# A minibinder against the Fe2OG dioxygenase domain of ALKB1

The target was the Fe2OG dioxygenase domain of the N6-methyladenosine RNA demethylase ALKB1 from Pyricularia oryzae.

Target sequence: IAQAAIVNFYTPGDTMMMHRDVSEETDKGLVSLSLGCDGLFMIAPSDIGKMSEEERPEDVKKQYLLLRLRSGDAIYMIKESRYAWHGVPKVLKGTCPEALEDWPAEDGRFEEWRGWMKNKRINLNVRQMR

Starting minibinder sequence: MSFKEIFDELAEEYPEEVQALAKLFMPDLEVFAESFSEDTIKLILKVLLEGAKEALKNPNGSVSVTIDSKGNLTVKFN

Co-folded model of the target and the binder:
């Protein structure tokens, strides 16, 4: 079934702001696959910031997960996790696997791009509509 | 058509370095290919090729390429 797709090429120092998907067609999954440098991934409930006074501020910190995702890690988000606030607050310099850092340079071809991937994280997201 | 055949057909319209960069995802995508329809595979490969093209044009920055469910392509730079 045809879906929507996005690819992001991140350079370290750039971030994706926290956001949530609020599409009206919204019980569908999101598949996310990334290659390159590690990224810090943050996910928090969609209602963060509406907590009772007795839960702040240390309790707010308990309301989110921060994951270090490596090259080749995949995330599938469905149901409540699909609507959580999420983002990539940081891409970690120097963490690109050596096997990828010179891509697409190979055997004298595309050598002007050698080392270009060293500080990149490429993220592919596929939104399933059905 | 096979996953590889679909890629080769779509990629032919792009410069060789764009094709080479997009191939970075092929081993991982082939693992998941059985889970996607042919239309979804084409969408994924198209967005990868378009993304690689734009990334090579803006090598020092961040680039985002989206293809929505109606086929509209959007490019954003940092």
């Amino acid at each position: 079934i045809a879906q929507a797709a996005i690819v992001n090429f991140y350079t370290p120092g750039d971030t994706m702001m926290m956001h949530r998907d609020v599409s009206e067609e919204t019980d569908k999954g999101l598949v996310s696959l990334s290659l390159g440098c590690d990224g810090l991934f943050m996910i928090a409930p969609s209602d963060i910031g509406k907590m009772s006074e007795e839960e702040r501020p240390e309790d707010v910190k308990k309301q989110y997960l921060l994951l270090r995702l490596r090259s080749g890690d995949a995330i599938y988000m469905i149901k409540e996790s699909r609507y959580a606030w999420h983002g990539v607050p940081k891409v970690l310099k120097g963490t690109c696997p050596e096997a990828l850092e010179d891509w697409p340079a190979e055997d004298g071809r595309f050598e002007e791009w050698r080392g270009w991937m060293k500080n990149k994280r490429i993220n592919l997201n596929v939104r399933q509509m059905r | 058509m096979s996953f590889k055949e679909i890629f080769d057909e779509l990629a032919e319209e792009y410069p060789e370095e764009v094709q080479a960069l997009a191939k970075l995802f092929m081993p991982d995508l082939e693992v998941f290919a059985e889970s996607f329809s042919e239309d979804t595979i084409k969408l994924i490969l198209k967005v990868l090729l378009e993304g690689a093209k734009e990334a090579l044009k803006n090598p020092n920055g961040s680039v985002s390429v989206t293809i929505d469910s109606k086929g509209n392509l959007t490019v954003k730079f940092n």

All structures were modelled, and the effects on binding are estimates drawn from them that have not been tested experimentally.

## The paired strand and the hydrophobic surface

The first step made the replacements V65F and T66W in the binder's first strand, where V65 paired its backbone with target V7 and T66 lay against target I6. Predicted affinity was greatly diminished relative to the starting design. No reliable complex emerged, possibly because the bulky rings could not fit beside the paired strands.

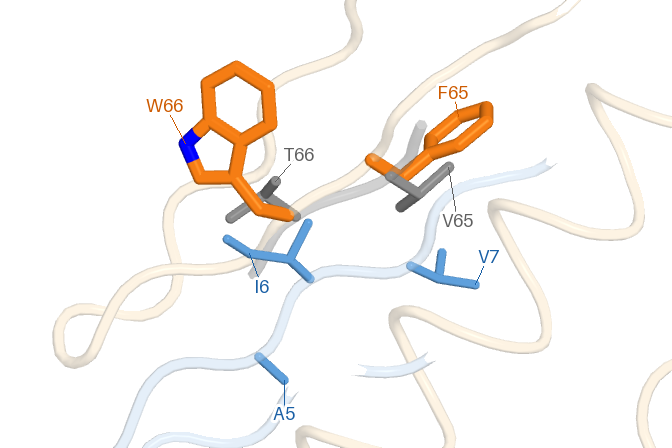
V65F and T66W beside target A5, I6 and V7, with old side chains in gray, new ones in orange and target residues in blue. Throughout, dashed lines are the polar contacts of just the one model drawn; the text counts only contacts that most of the models share.

A20L and D28G altered the binder's second helix. A20 had made a backbone hydrogen bond to target W103 and touched F110, while D28 rested on target L33. The variant was probably indistinguishable from the starting design in modelled affinity. L20 spread over target W103, P104 and F110 without the hydrogen bond, and G28 only grazed L33, so gains and losses may have cancelled.

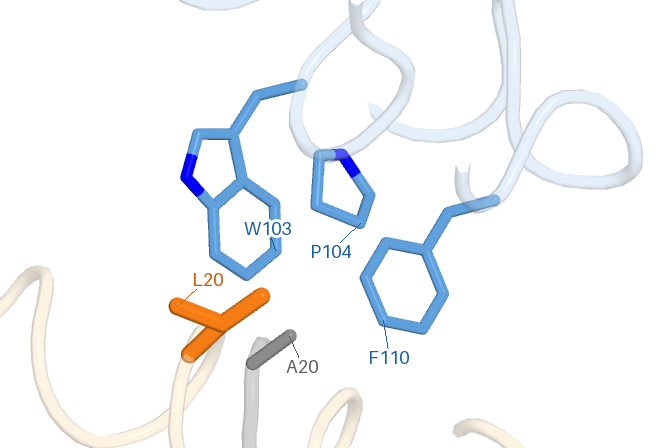
A20L with target W103, P104 and F110.

A52I and P59F replaced an alanine that brushed target F9 and a loop proline that lay on target W113 and W116, with backbone hydrogen bonds to W116 and K120. This binder was predicted to bind about as strongly as the starting design. I52 reached F9 more fully, perhaps offsetting the change at F59, which kept the tryptophan contacts but lost the hydrogen bonds.

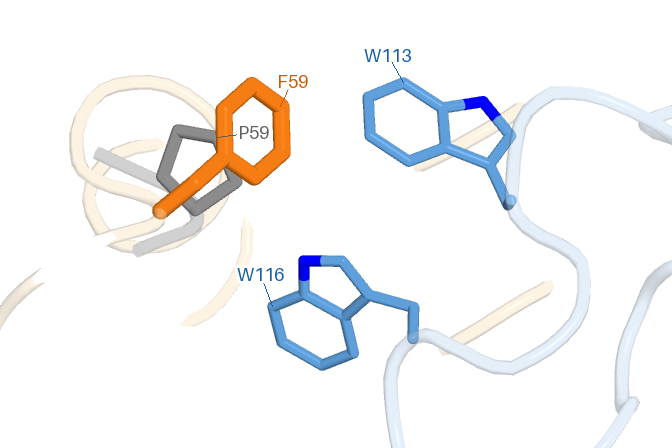
P59F with target W113 and W116.

The next step combined L24W, A55G and P59A. Binder L24 had nestled among target L35, L100, W103 and M117, A55 against F9 and W116, and P59 against W113 and W116. Computed affinity fell far below that of the starting design, and the binder could not be placed with confidence. Crowding by tryptophan, a helix loosened by glycine and a more flexible loop were all plausible causes.

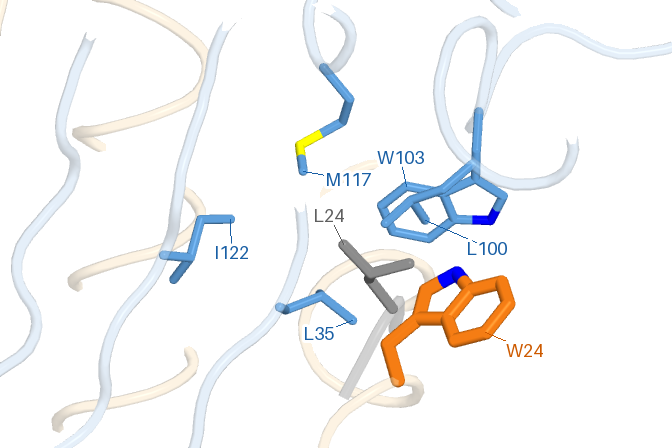
L24W among target L35, L100, W103, M117 and I122.

F25L changed a residue touching target L33, L35, I122 and L124, and V65T changed the strand partner of target V7. The prediction could hardly separate this variant from the starting design. L25 met target L35 and L100, and T65 preserved the pairing, probably because threonine shares valine's strand-favoring branched shape.

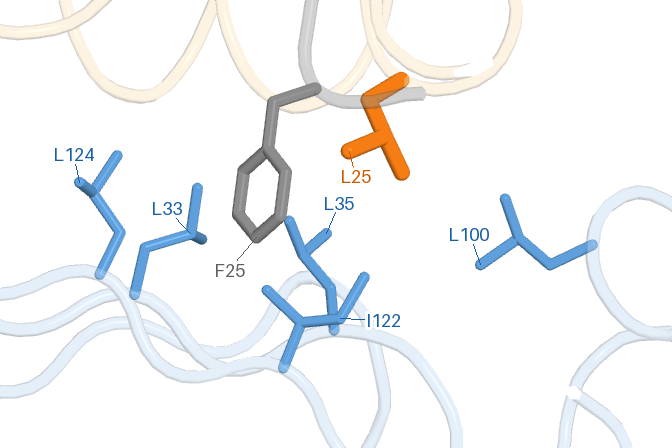
F25L with target L33, L35, L100, I122 and L124.

## Around the target's C-terminal segment

A20N, T40Y and L48M came together. Binder A20 had contacted target W103 and F110, T40 had skimmed Q3 and V126, and L48 had touched L124. The variant was expected to bind about as strongly as the starting design, which remained the best design so far. N20 added hydrogen bonds to target E106 and the P104 backbone, Y40 bonded to the backbones of target A4 and R127, and M48 reached target V7. Binder L24 lost its contacts with L35 and L100, which may have offset these additions.

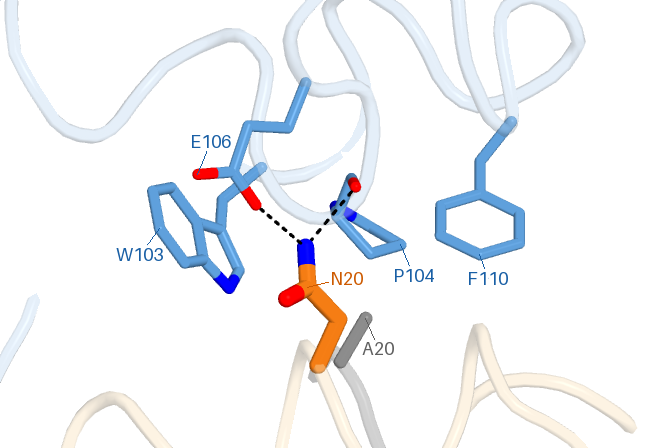
A20N with target W103, P104, E106 and F110.

F36Y and T40Q replaced a loop residue with no persistent target contact and a third-helix residue only lightly touching target Q3 and V126. Predicted affinity improved, and both replacements were carried forward. Y36 settled against target V126 and M129, binder F32 gained contacts with target V31 and L33, and Q40 merely grazed target Q128 and R130. The new packing pointed toward the tyrosine, although neither replacement was tested alone.

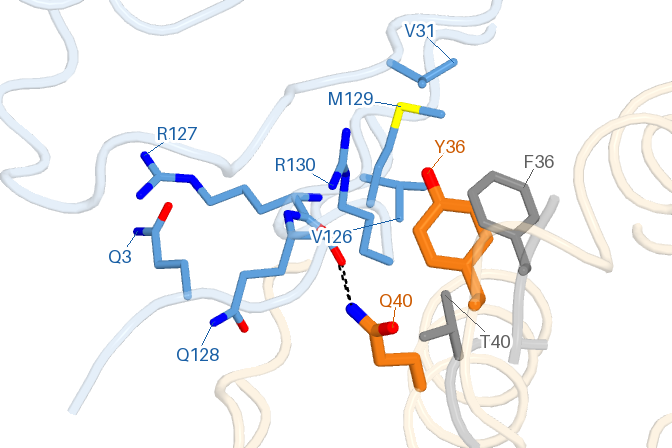
F36Y and T40Q near target Q3, V31 and the stretch from V126 to R130.

## The aromatic patch and the ends of the strand

E16W and G61F followed. Binder E16 had formed a salt bridge with target R109 and leaned on F110, and the G61 backbone had bonded to target K120. Binding was predicted to be far looser than in the best design so far, with no dependable arrangement of the chains. Losing the charge pair could have contributed, as could removing a glycine that let the loop turn.

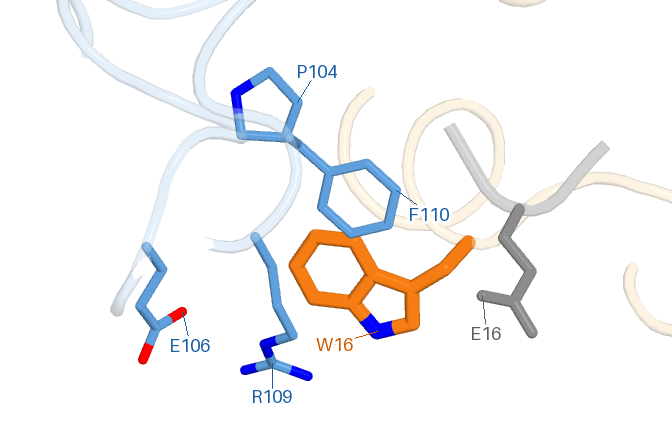
E16W with target P104, E106, R109 and F110.

L21K and D68F replaced binder residues that touched target W116 and I1, respectively. This binder was computed to bind much more weakly than the best design so far and found no convincing position on the target. A likely cause was the cost of burying lysine's charge among hydrophobic side chains, though D68F could not be excluded.

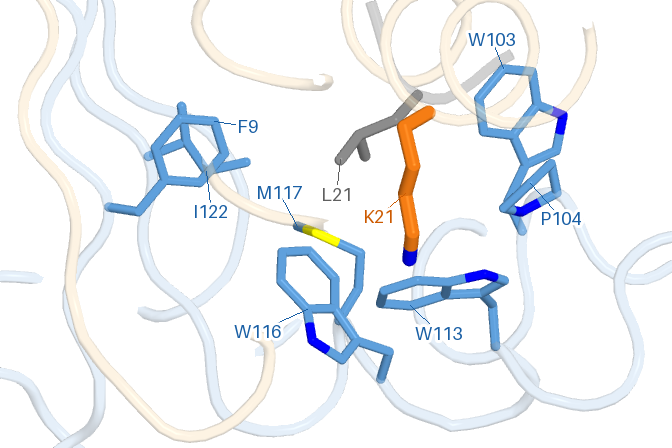
L21K among target F9, W103, W113, W116 and M117.

L21V revisited the contact with target W116, while T66S shortened a strand residue then touching target Q3. The predicted affinity of the best design so far was roughly retained, and neither replacement was kept. V21 met target F9, P104 and W116, and S66 met Q3 and I6, suggesting that a smaller side chain served at position 21 if it remained hydrophobic.

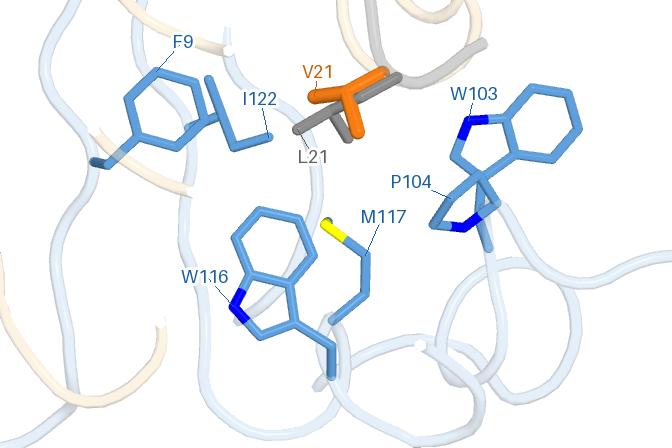
L21V with target F9, W103, P104 and W116.

The next step made D28A, I44T and S62F. Binder D28 had by then only brushed target L33 and L35, I44 had touched V126, and S62 had hydrogen-bonded to D14 and the T11 backbone. The modelled complex was probably tighter than the best design so far, and all three replacements were carried forward. F62 lay across target N8, Y10 and D14, T44 touched target L124 and V126, and binder Q40 bonded to the target A4 backbone. The ring's broad packing and the removal of a charge near leucines may both have helped, but their shares were unresolved.

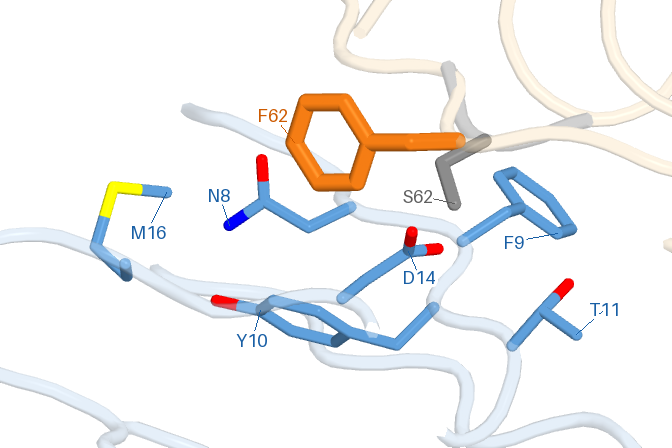
S62F with target N8, Y10, T11, D14 and M16.

E17K, A20R and L24N all fell in the second helix. Binder E17 had touched target F110 near the like charge of E112, A20 had contacted W103 and F110, and L24 had met L35, W103 and M117. This binder was predicted to bind more weakly than the best design so far. R20 formed a salt bridge with target E106 but approached the positive R109, and N24 retained only target W103. Repulsion and lost hydrophobic packing presumably outweighed the new charge pair.

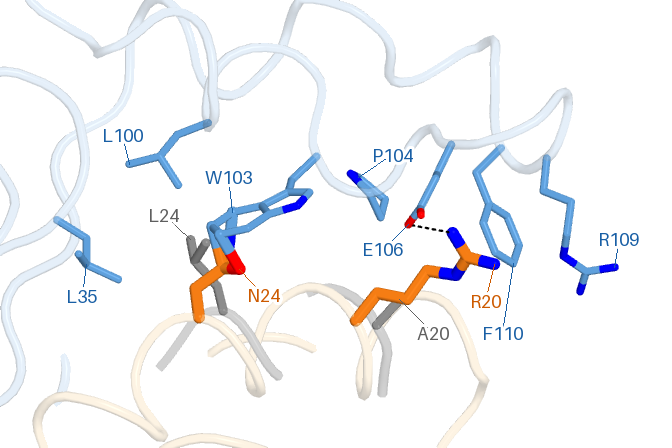
A20R and L24N with target L35, W103, E106, R109 and F110.

L21E, V63S and S64L replaced the binder's leucine on target W116, its valine paired with F9 and its serine hydrogen-bonded to N8. Computed affinity dropped sharply from the best design so far, and no trustworthy complex was obtained. A charge at position 21 was again suspect, although serine's weaker preference for strands and the loss of the S64 hydroxyl offered other explanations.

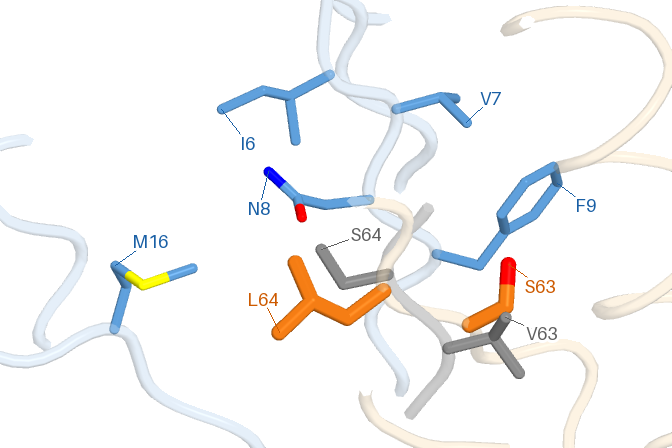
S64L and V63S laid onto the earlier design's pose, beside target I6, V7, N8, F9 and M16.

## The helical face and its connecting loop

Y36V, S37T and A55L were made together. Binder Y36 had rested on target V126 and Q128, S37 had skimmed M129 and R130, and A55 had sat against F9 and W116. Binding was expected to be much looser than in the best design so far. V36 and T37 largely withdrew from the target. L55 kept its partners, but binder L21 and L56 both lost target W116, as though the larger side chain had displaced them.

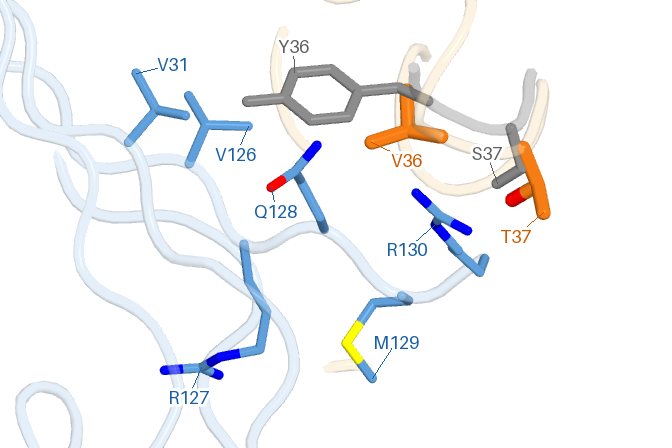
Y36V and S37T near target V31 and the stretch from V126 to R130.

Y36V was then paired with A20I, changing the tyrosine on target V126 and Q128 and the alanine beside target W103 and F110. This binder was predicted to bind about as strongly as the best design so far and was not retained. I20 kept the backbone hydrogen bond and extended to target P104 and E106, while V36 touched target M129. Unless I20 masked a loss, Y36V was tolerable, which cast suspicion on A55L in the preceding step.

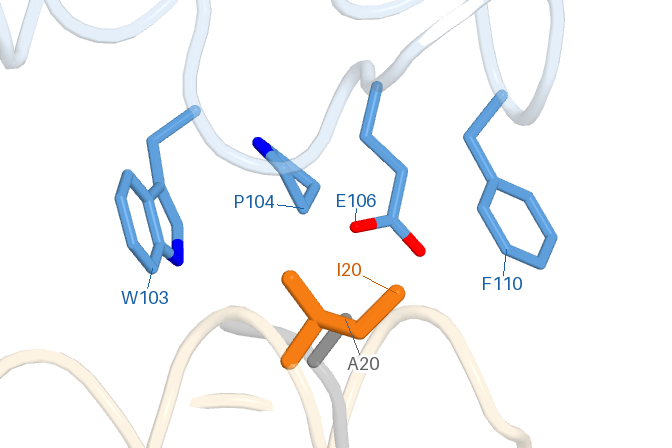
A20I with target W103, P104, E106 and F110.

F25I and N72R replaced the ring lying on target L33, L35, I122 and L124 and a second-strand residue that scarcely reached target I1. Predicted affinity rose above that of the best design so far, and both were carried forward. I25 touched only L35 and L124, and R72 stayed marginal. However, binder F32 gained target A74, and binder S35 met target M129 and formed a backbone hydrogen bond with R130. The smaller side chain may have let the end of the helix seat more closely.

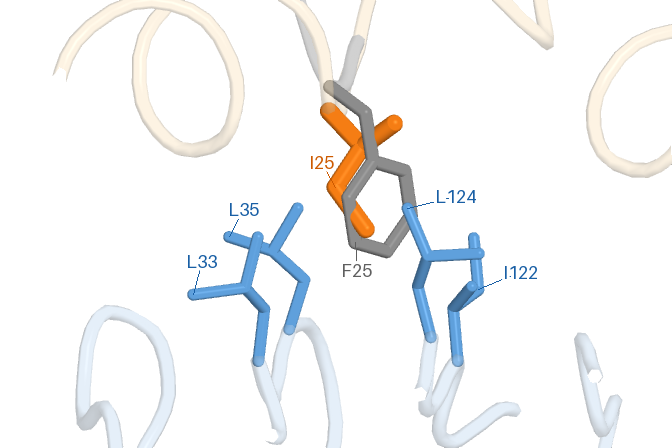
F25I with target L33, L35, I122 and L124.

A55V and V63A changed the alanine against target F9 and W116 and the valine whose backbone paired with F9. The modelled complex was probably looser than the best design so far. A63 kept the pairing and V55 added target W113, but binder L56 lost W116 and binder P59 lost its bond to target K120. Enlarging position 55 again seemed to disturb its neighbors, although V63A may have contributed.

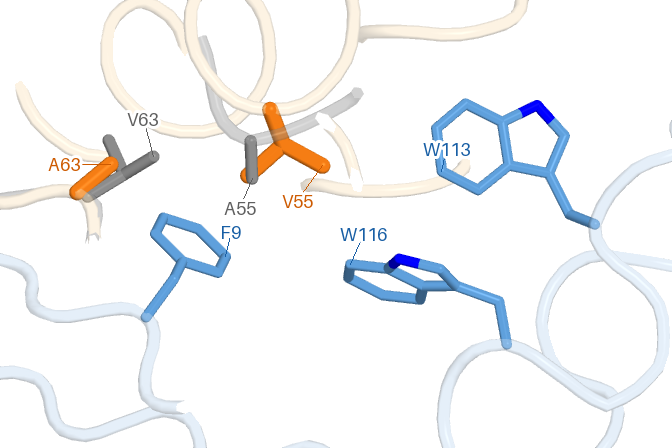
A55V and V63A with target F9, W113 and W116.

I25F restored phenylalanine where isoleucine touched target L35 and L124, and T44V replaced the threonine on target L124 and V126. This binder was computed to bind more weakly than the best design so far. F25 recovered its former contacts, but V44 lost L124, and binder L29, F32 and S35 lost target L33, A74 and M129, respectively. The reversal supported the proposed seating of the helix without isolating position 25.

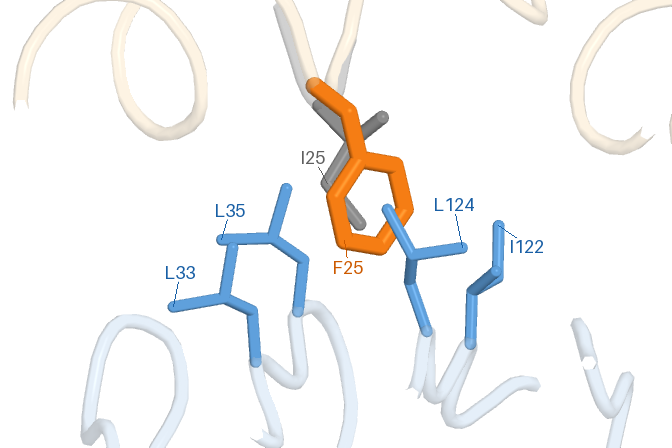
I25F with target L33, L35, I122 and L124.

## The interface as a whole

The best design overall carried F25I, D28A, F36Y, T40Q, I44T, S62F and N72R. Its interface was modelled with confidence, and its predicted binding was far better than that of the starting design.

Final sequence: MSFKEIFDELAEEYPEEVQALAKLIMPALEVFAESYSEDQIKLTLKVLLEGAKEALKNPNGFVSVTIDSKGRLTVKFN

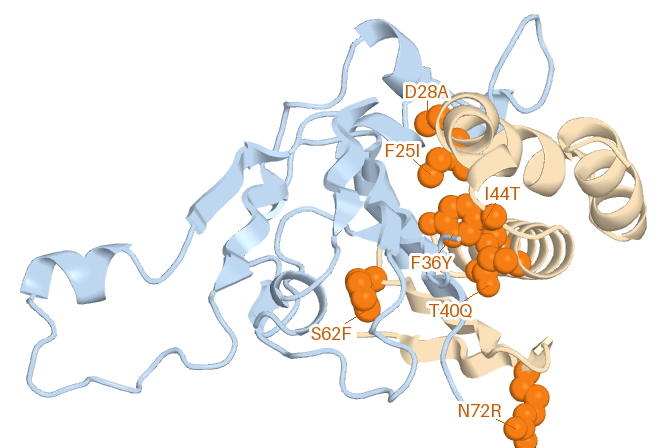
The final complex, with the target in pale blue, the binder in pale orange and side chains that differ from the start as orange spheres.

The predictions favored a binder strand in which V63, V65 and I67 paired with the target backbone from A4 to F9, preceded by an aromatic residue at position 62. They also favored medium-sized aliphatic side chains at binder positions 21, 24 and 25, facing target W116, W103 and L35, and alanine at position 55. At one edge, binder E16 paired with target R109. At the other, binder Y36 and Q40 offered hydrogen bonds to the target backbone, although valine at 36 was tolerated in one combination. Binder position 20 accepted several uncharged side chains without evident gain.

The predictions disfavored variants with a charge at binder position 21, tryptophan or asparagine at 24, glycine or larger residues at 55, or smaller residues at 63. The same held for paired aromatic replacements at 65 and 66 or at 16 and 61. Because every step combined replacements, these assignments remained inferences. Extra contacts at a replaced residue often brought no predicted benefit, and what happened to the surrounding contacts appeared to matter as much.